# Mutating a minibinder against a freshwater metagenome protein

The target is an unannotated protein from a freshwater metagenome, or possibly one domain of it: MKLRALALAITIALLPQLGTSAANAHAQLTSANPKQKSVVTVLPKKVVLQFNEDLINLEPGNQLRVIDPKGKAVHNGTATVFGNQLSVALRTSKVLGKYRVSYRAISADGHPITGNYEFTLRAKPKK

The starting minibinder: SEAEERALLEALAEEYRLNGSTMDVDAVLAMPGDLPDPEEARERLRRWVAKTIEILRRRRAAQ

Modelled complex:
Amino acid sequence: MKLRALALAITIALLPQLGTSAANAHAQLTSANPKQKSVVTVLPKKVVLQFNEDLINLEPGNQLRVIDPKGKAVHNGTATVFGNQLSVALRTSKVLGKYRVSYRAISADGHPITGNYEFTLRAKPKK
Amino acid sequence: SEAEERALLEALAEEYRLNGSTMDVDAVLAMPGDLPDPEEARERLRRWVAKTIEILRRRRAAQ
Repeated sequence: MKLRALALAITIALLPQLGTSAANAHAQLTSANPKQKSVVTVLPKKVVLQFNEDLINLEPGNQLRVIDPKGKAVHNGTATVFGNQLSVALRTSKVLGKYRVSYRAISADGHPITGNYEFTLRAKPKK
Repeated sequence: SEAEERALLEALAEEYRLNGSTMDVDAVLAMPGDLPDPEEARERLRRWVAKTIEILRRRRAAQ
């Protein structure tokens, strides 16, 4: 074990607390349903994203898009903000494979948070 | 109560309208809550609505 590695770890932990911490910069995605990189056997009725701070409808606004494995949009309508959550309804789809979720969430202080991730729809196991 | 929640959201929707934007109150009411205690969820809703109205008013005053 290297003592220099231990001292460096302590210094790193202190540096974020001195005001350069990413945790204080802007909102971040904290959870998603379906979860990032997860596998589901039923396409849910909606995608729900949760952030570490509240969101607000401003222009350009919040967006939440869901694209199926064939490149077709399966989100139905526009995204809804409720507190720190961004949600969109999904149309029924049976296309198996990777679904891409793309989002733009506007934090209450007006800063946009963007990102994307995937989840996979597989056939139900036989039983 | 649900009547209180709707009243809060209608007030917020009016504030959005004054800022040239919209909010669908029924869509918000249909979203699942992430808090199991209904009273705690209501208090969080009150705080969120109040903060958001304040932000919207500041933005309109600054235009």

All structures and binding outcomes here are computed predictions, with no affinity measurements behind them.

## Helices 1 and 2 at the target surface

The first design carried Y16F and was far less likely to bind than the starting sequence, by the model. Tyr16, in the binder's helix 1, had rested on target Ile56 and Asn57 and hydrogen-bonded to the Asn57 backbone. Phenylalanine keeps the ring but lacks the hydroxyl, which may have left it poorly suited to this partly polar loop. The variant had no reliable pose in which to check that idea.

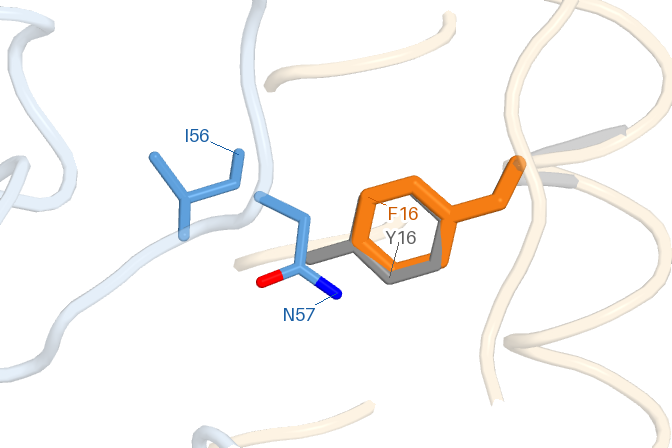
Y16F near Ile56 and Asn57, overlaid on the earlier pose, with the old side chain gray, the new one orange and target residues blue. Dashes in these pictures mark polar contacts in a single prediction; the description keeps to bonds found in a majority of the models.

Y16S with I55M brought a large predicted loss. Serine removed the ring at position 16, while flexible methionine replaced the helix 3 isoleucine that had lain against target Ile56 and Ala108. The model found no dependable placement, and either mutation could have been responsible.

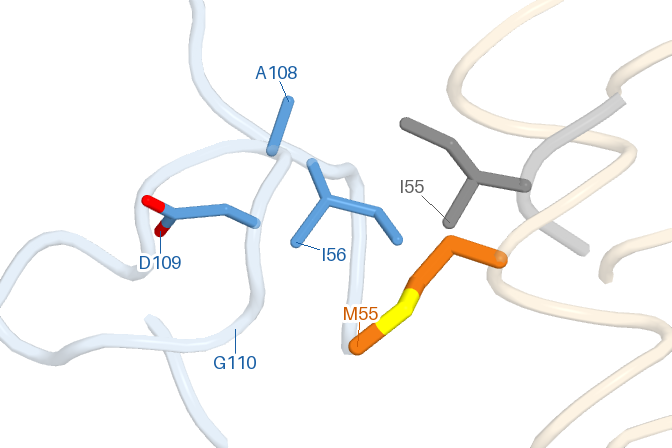
I55M with target Ile56, Ala108, Asp109 and Gly110.

D34V, in helix 2, performed about as well as the reference (the best design so far) in silico and was not kept. Asp34 had hydrogen-bonded to target Gln50, whereas valine only grazed Gln85. That bond apparently contributed little.

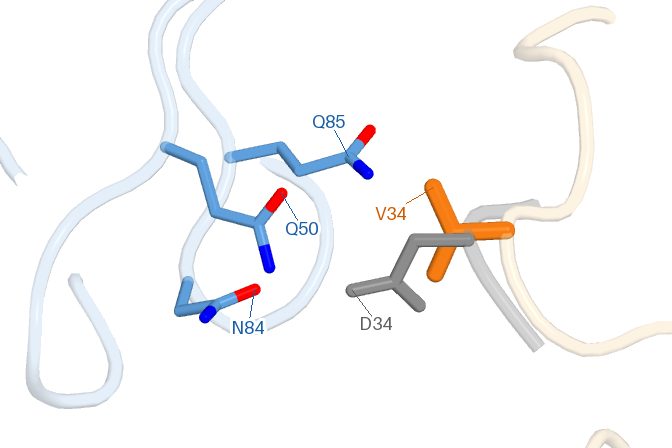
D34V with target Gln50, Asn84 and Gln85.

## Around the target loop from Asp54 to Glu59

Y16N with T52S gave a predicted gain and became the reference. Asn16 still lay against target Asn57, but without the tyrosine's backbone hydrogen bond or its contact with Ile56. In helix 3, Thr52 had pressed on target Ile56, while Ser52 only brushed Leu55 and Ile56. Smaller side chains may have let the binder settle better, although the contacts do not explain the gain. The old hydrogen bond was evidently dispensable in this combination.

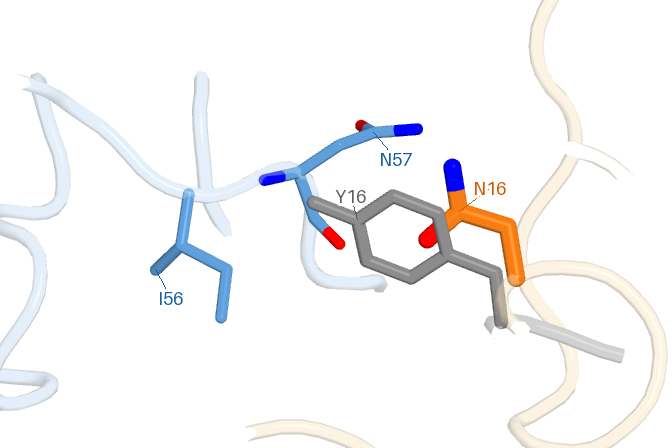
Y16N beside target Ile56 and Asn57.

The design combining S21K and R59Q underperformed badly in silico. Ser21, in a binder loop, had nestled against target Glu59 and hydrogen-bonded to its backbone, and Arg59 in helix 3 had lain along target Leu58. Lysine might seem a natural partner for glutamate, but it cannot easily copy a short serine's backbone bond, and glutamine has less reach than arginine. No trustworthy pose emerged to separate these effects.

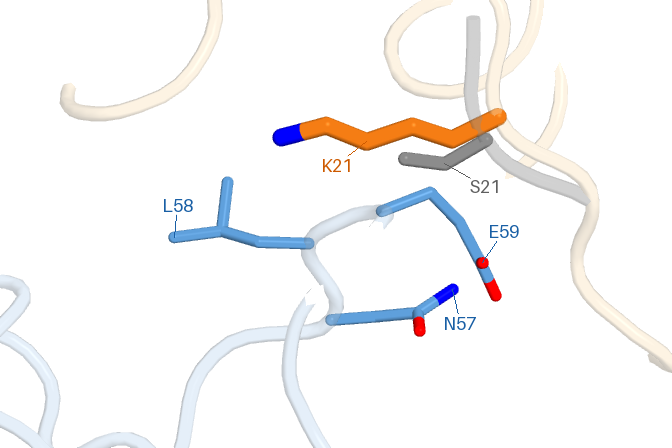
S21K superimposed on the earlier pose, with target Asn57, Leu58 and Glu59.

N16L, S21V and R44S together produced a large predicted loss, and the binder could not be placed with confidence. Asn16 and Ser21, which had met target Asn57 and Glu59, both became hydrophobic. In helix 3, serine removed the salt bridge from Arg44 to target Asp54 and its hydrogen bond to Asn84. Too many polar interactions changed at once to blame any single one.

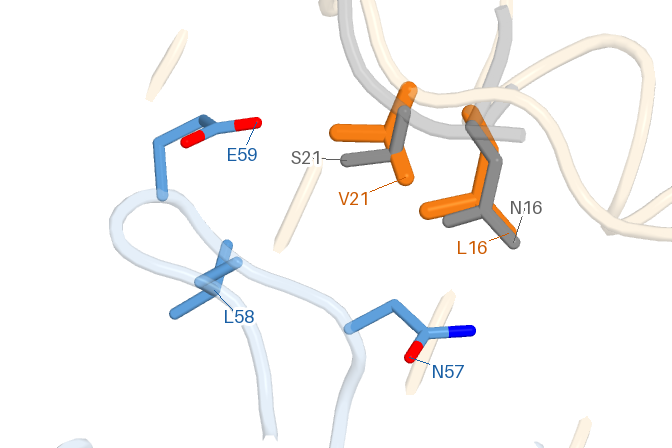
S21V and N16L with target Asn57, Leu58 and Glu59.

With A30E and L56N, the design was much less likely to bind, by the model, and its pose was uncertain. Ala30 in helix 2 had only skimmed target Lys46, so glutamate offered a possible charge pair. Asparagine, however, put a polar amide where binder Leu56 had covered target Ile56. Losing that hydrophobic cover is a plausible cause, though it was not tested alone.

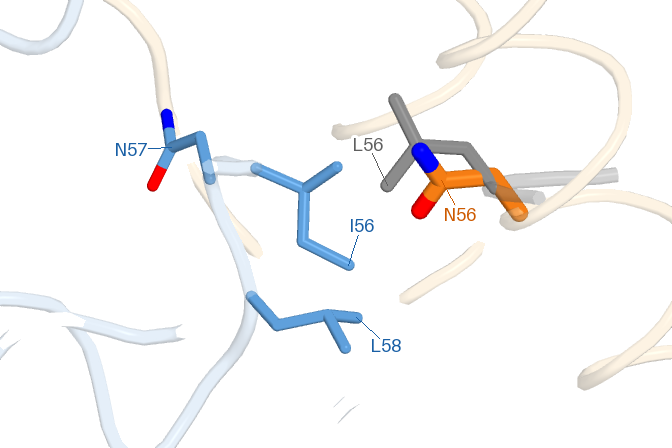
L56N with target Ile56, Asn57 and Leu58.

## The strands around Phe82 and the neighboring loop

M31R with L56I led to a predicted loss. Met31 in helix 2 had spread across target Thr80, Phe82, Gln85 and Ser87, and arginine retained only Phe82. The binder's new isoleucine still met target Ile56, on which binder Ser52 now also leaned. The shrunken contact at position 31 suggests that an uncharged chain suits these strands better, but the paired mutations leave this unproven.

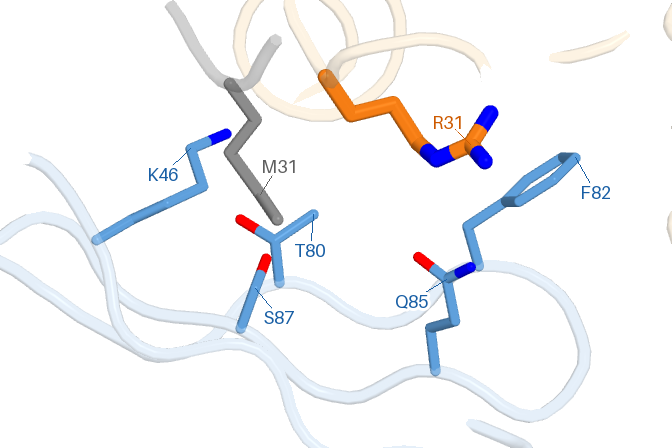
M31R with target Lys46, Thr80, Phe82, Gln85 and Ser87.

A design bearing V28I and W48F underperformed by a wide margin in silico, with no credible pose. Val28 in helix 2 had sat on target Phe82. Trp48 in helix 3 had spanned target Asp54, Val81, Phe82 and Gly83 while hydrogen-bonding to the Leu55 backbone. Phenylalanine is smaller and lacks the indole NH for that bond, though the extra bulk of Ile28 could also have interfered.

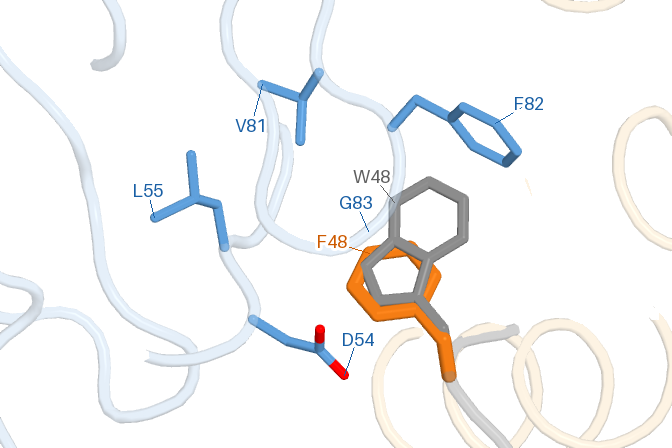
W48F overlaid on the earlier pose, with target Asp54, Leu55, Val81, Phe82 and Gly83.

P32I, D34K and R44T yielded a large predicted gain, and all three were carried forward. In helix 2, Pro32 had made a backbone hydrogen bond to target Gln85, whereas Ile32 lay on Phe82. Thr44 also met Phe82, giving up the arginine's links to Asp54 and Asn84, and the binder's unchanged Leu35 joined them on the ring. Position 34 stayed peripheral, moving from glancing contacts with target Gln50, Asn84 and Gln85 to a faint one with Lys46. Fuller burial of the aromatic ring probably drove the gain, but no single mutation can take the credit.

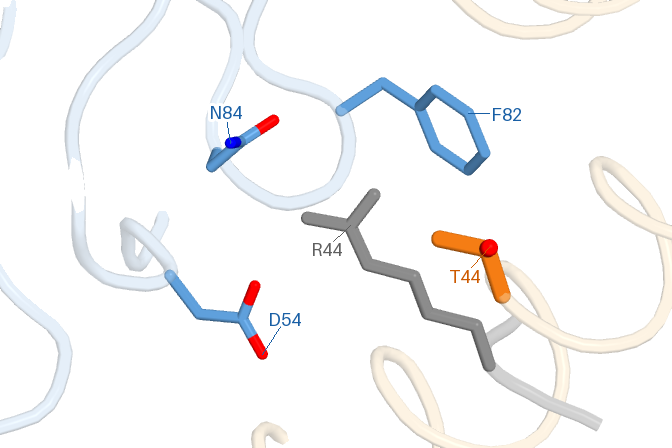
R44T with target Asp54, Phe82 and Asn84.

## Between Asn57 and the target strands

The combination of N16T, T22N and L56M was far less likely to bind, by the model. Asn16 had touched target Asn57, the backbone of Thr22 in the binder loop had hydrogen-bonded to it, and binder Leu56 had covered target Ile56. Each replacement altered branching along the same target loop, perhaps spoiling a close fit. Without a reliable pose, the cause remained open.

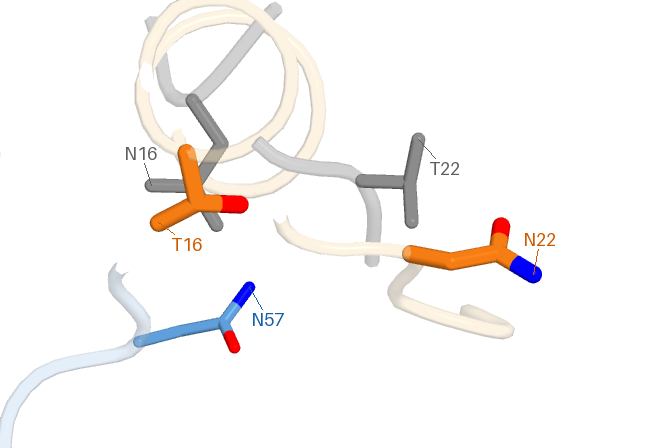
T22N and N16T beside target Asn57, superimposed on the earlier pose.

V28W caused a large predicted loss. Valine had fitted against target Thr80 and Phe82. Tryptophan kept Thr80, reached Asn57 and hydrogen-bonded to the Val81 backbone, but left Phe82. Elsewhere, binder Asn16 gained a hydrogen bond to Asn57 and binder Leu56 reached Leu58, while Met31 lost target Ser87. The bulky indole seems to have disturbed the seating of helix 2 more than the new contacts could repay.

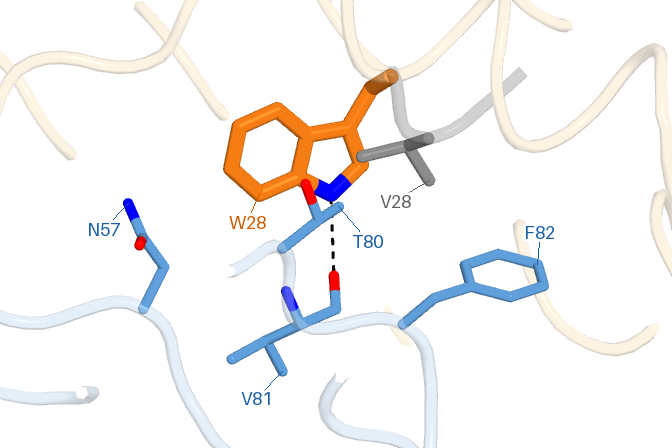
V28W with target Asn57, Thr80, Val81 and Phe82.

M23Y, in the binder loop, underperformed the reference in silico. Methionine had just grazed target Asn57, whereas tyrosine lay against it and hydrogen-bonded to the Val81 backbone. Meanwhile, binder Ser21 lost its bond to the Glu59 backbone and Met31 lost Ser87. Reaching Val81 may have pulled the neighboring contacts out of position.

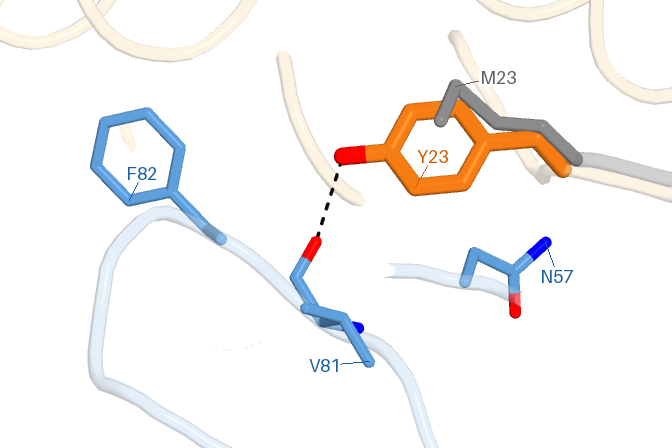
M23Y with target Asn57, Val81 and Phe82.

## The charged and polar margins

K34D made the design more likely to bind, by the model, and it became the reference. Lys34 had hovered near target Lys46, a like charge, and aspartate formed a salt bridge with it instead. This single mutation suggests that the lysine had been carried along by its more useful partners, P32I and R44T. Aspartate had mattered little in the starting pose, where it met Gln50, so its value probably depended on having Lys46 within reach.

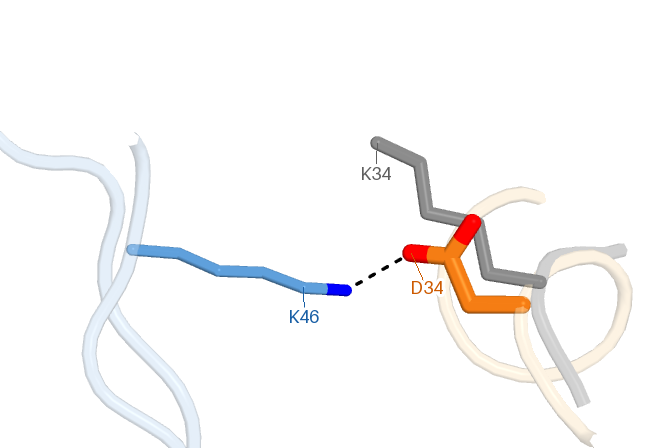
K34D beside target Lys46.

S52N resulted in a predicted loss. Where serine had made only light contact, asparagine pressed on target Ile56 and hydrogen-bonded to the backbone of Leu55 and Asn57. Binder Trp48 gained a bond to the Gly83 backbone, and binder Lys51 formed a salt bridge with Asp54 and touched Ala108. Thr22, however, lost a hydrogen bond to target Glu59. These mostly added contacts do not readily explain the loss, though burying a larger polar group may have carried a cost.

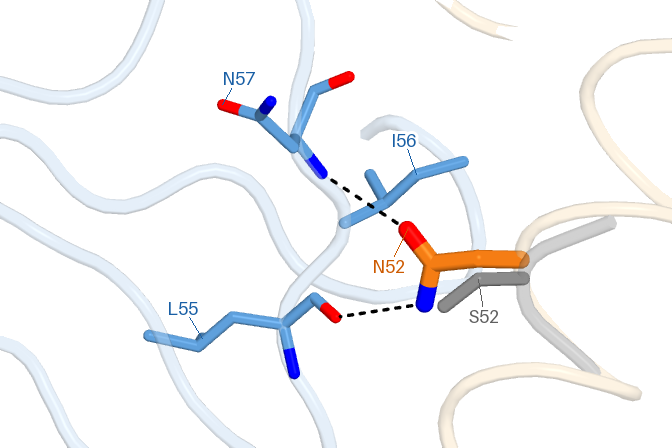
S52N with target Leu55, Ile56 and Asn57.

M23F left the predicted binding essentially unchanged and was not adopted. Phenylalanine lay more fully against target Asn57 than methionine had, but binder Ser21 and Thr22 lost hydrogen bonds to Glu59, and these effects may have canceled. Unlike tyrosine, it neither bonded to Val81 nor cost Met31 its Ser87 contact, which could explain why it was better tolerated.

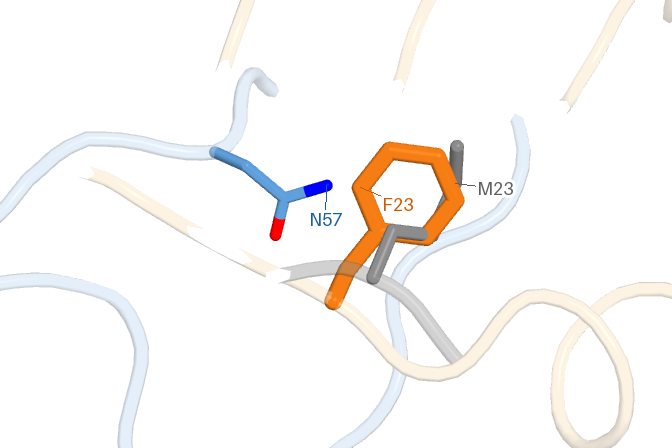
M23F beside target Asn57.

D34Y with L35N gave a large predicted loss and no dependable pose. Tyrosine removed the charge that had paired with target Lys46, and asparagine replaced the loop leucine that had helped cover Phe82. Either change could have hurt.

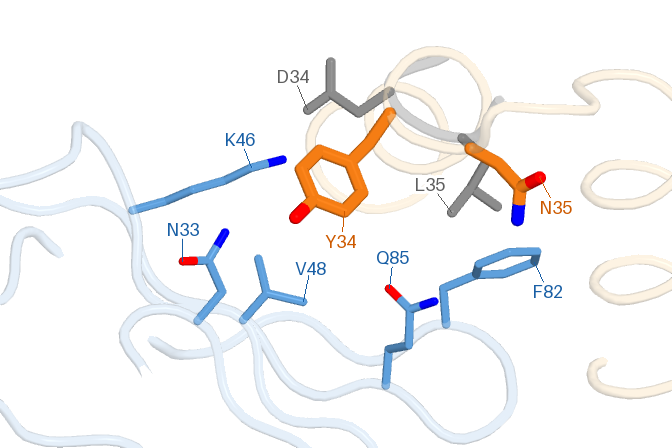
D34Y and L35N overlaid on the earlier pose, with target Asn33, Lys46, Val48, Phe82 and Gln85.

## What the target favors

The best design carried Y16N, P32I, R44T and T52S, with Asp34 restored. It far outperformed the starting sequence in silico, and its interface was modelled with confidence.

Its sequence: SEAEERALLEALAEENRLNGSTMDVDAVLAMIGDLPDPEEARETLRRWVAKSIEILRRRRAAQ

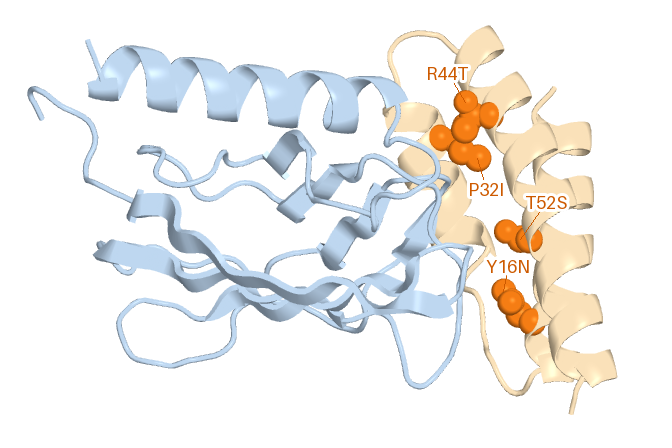
The whole final complex, with the target pale blue, the binder pale orange and side chains that differ from the start as orange spheres.

The predictions favor enclosing target Phe82 in uncharged, mostly hydrophobic side chains: binder Val28, Met31, Ile32, Leu35, Thr44, Leu45 and Trp48. Trp48 also links this patch to the target's Leu55 backbone. Target Ile56 and Leu58 offer a second nonpolar surface, covered by binder Ile55, Leu56 and Arg59.

Along the target loop, the model preferred compact polar residues at binder positions 16, 21, 22 and 52, although much of that evidence came from combined mutations. At the rim it favored complementary charges, with binder Asp34 facing Lys46, and it also paired Arg47 with Asp54.

The predictions argue against a bulky residue at position 28, a positive charge at 34 and, less certainly, polar replacements at 31, 35 or 56. They also caution against adding hydrogen bonds at the expense of existing contacts, since Trp28, Tyr23 and Asn52 each bonded to the target backbone and each gave a predicted loss.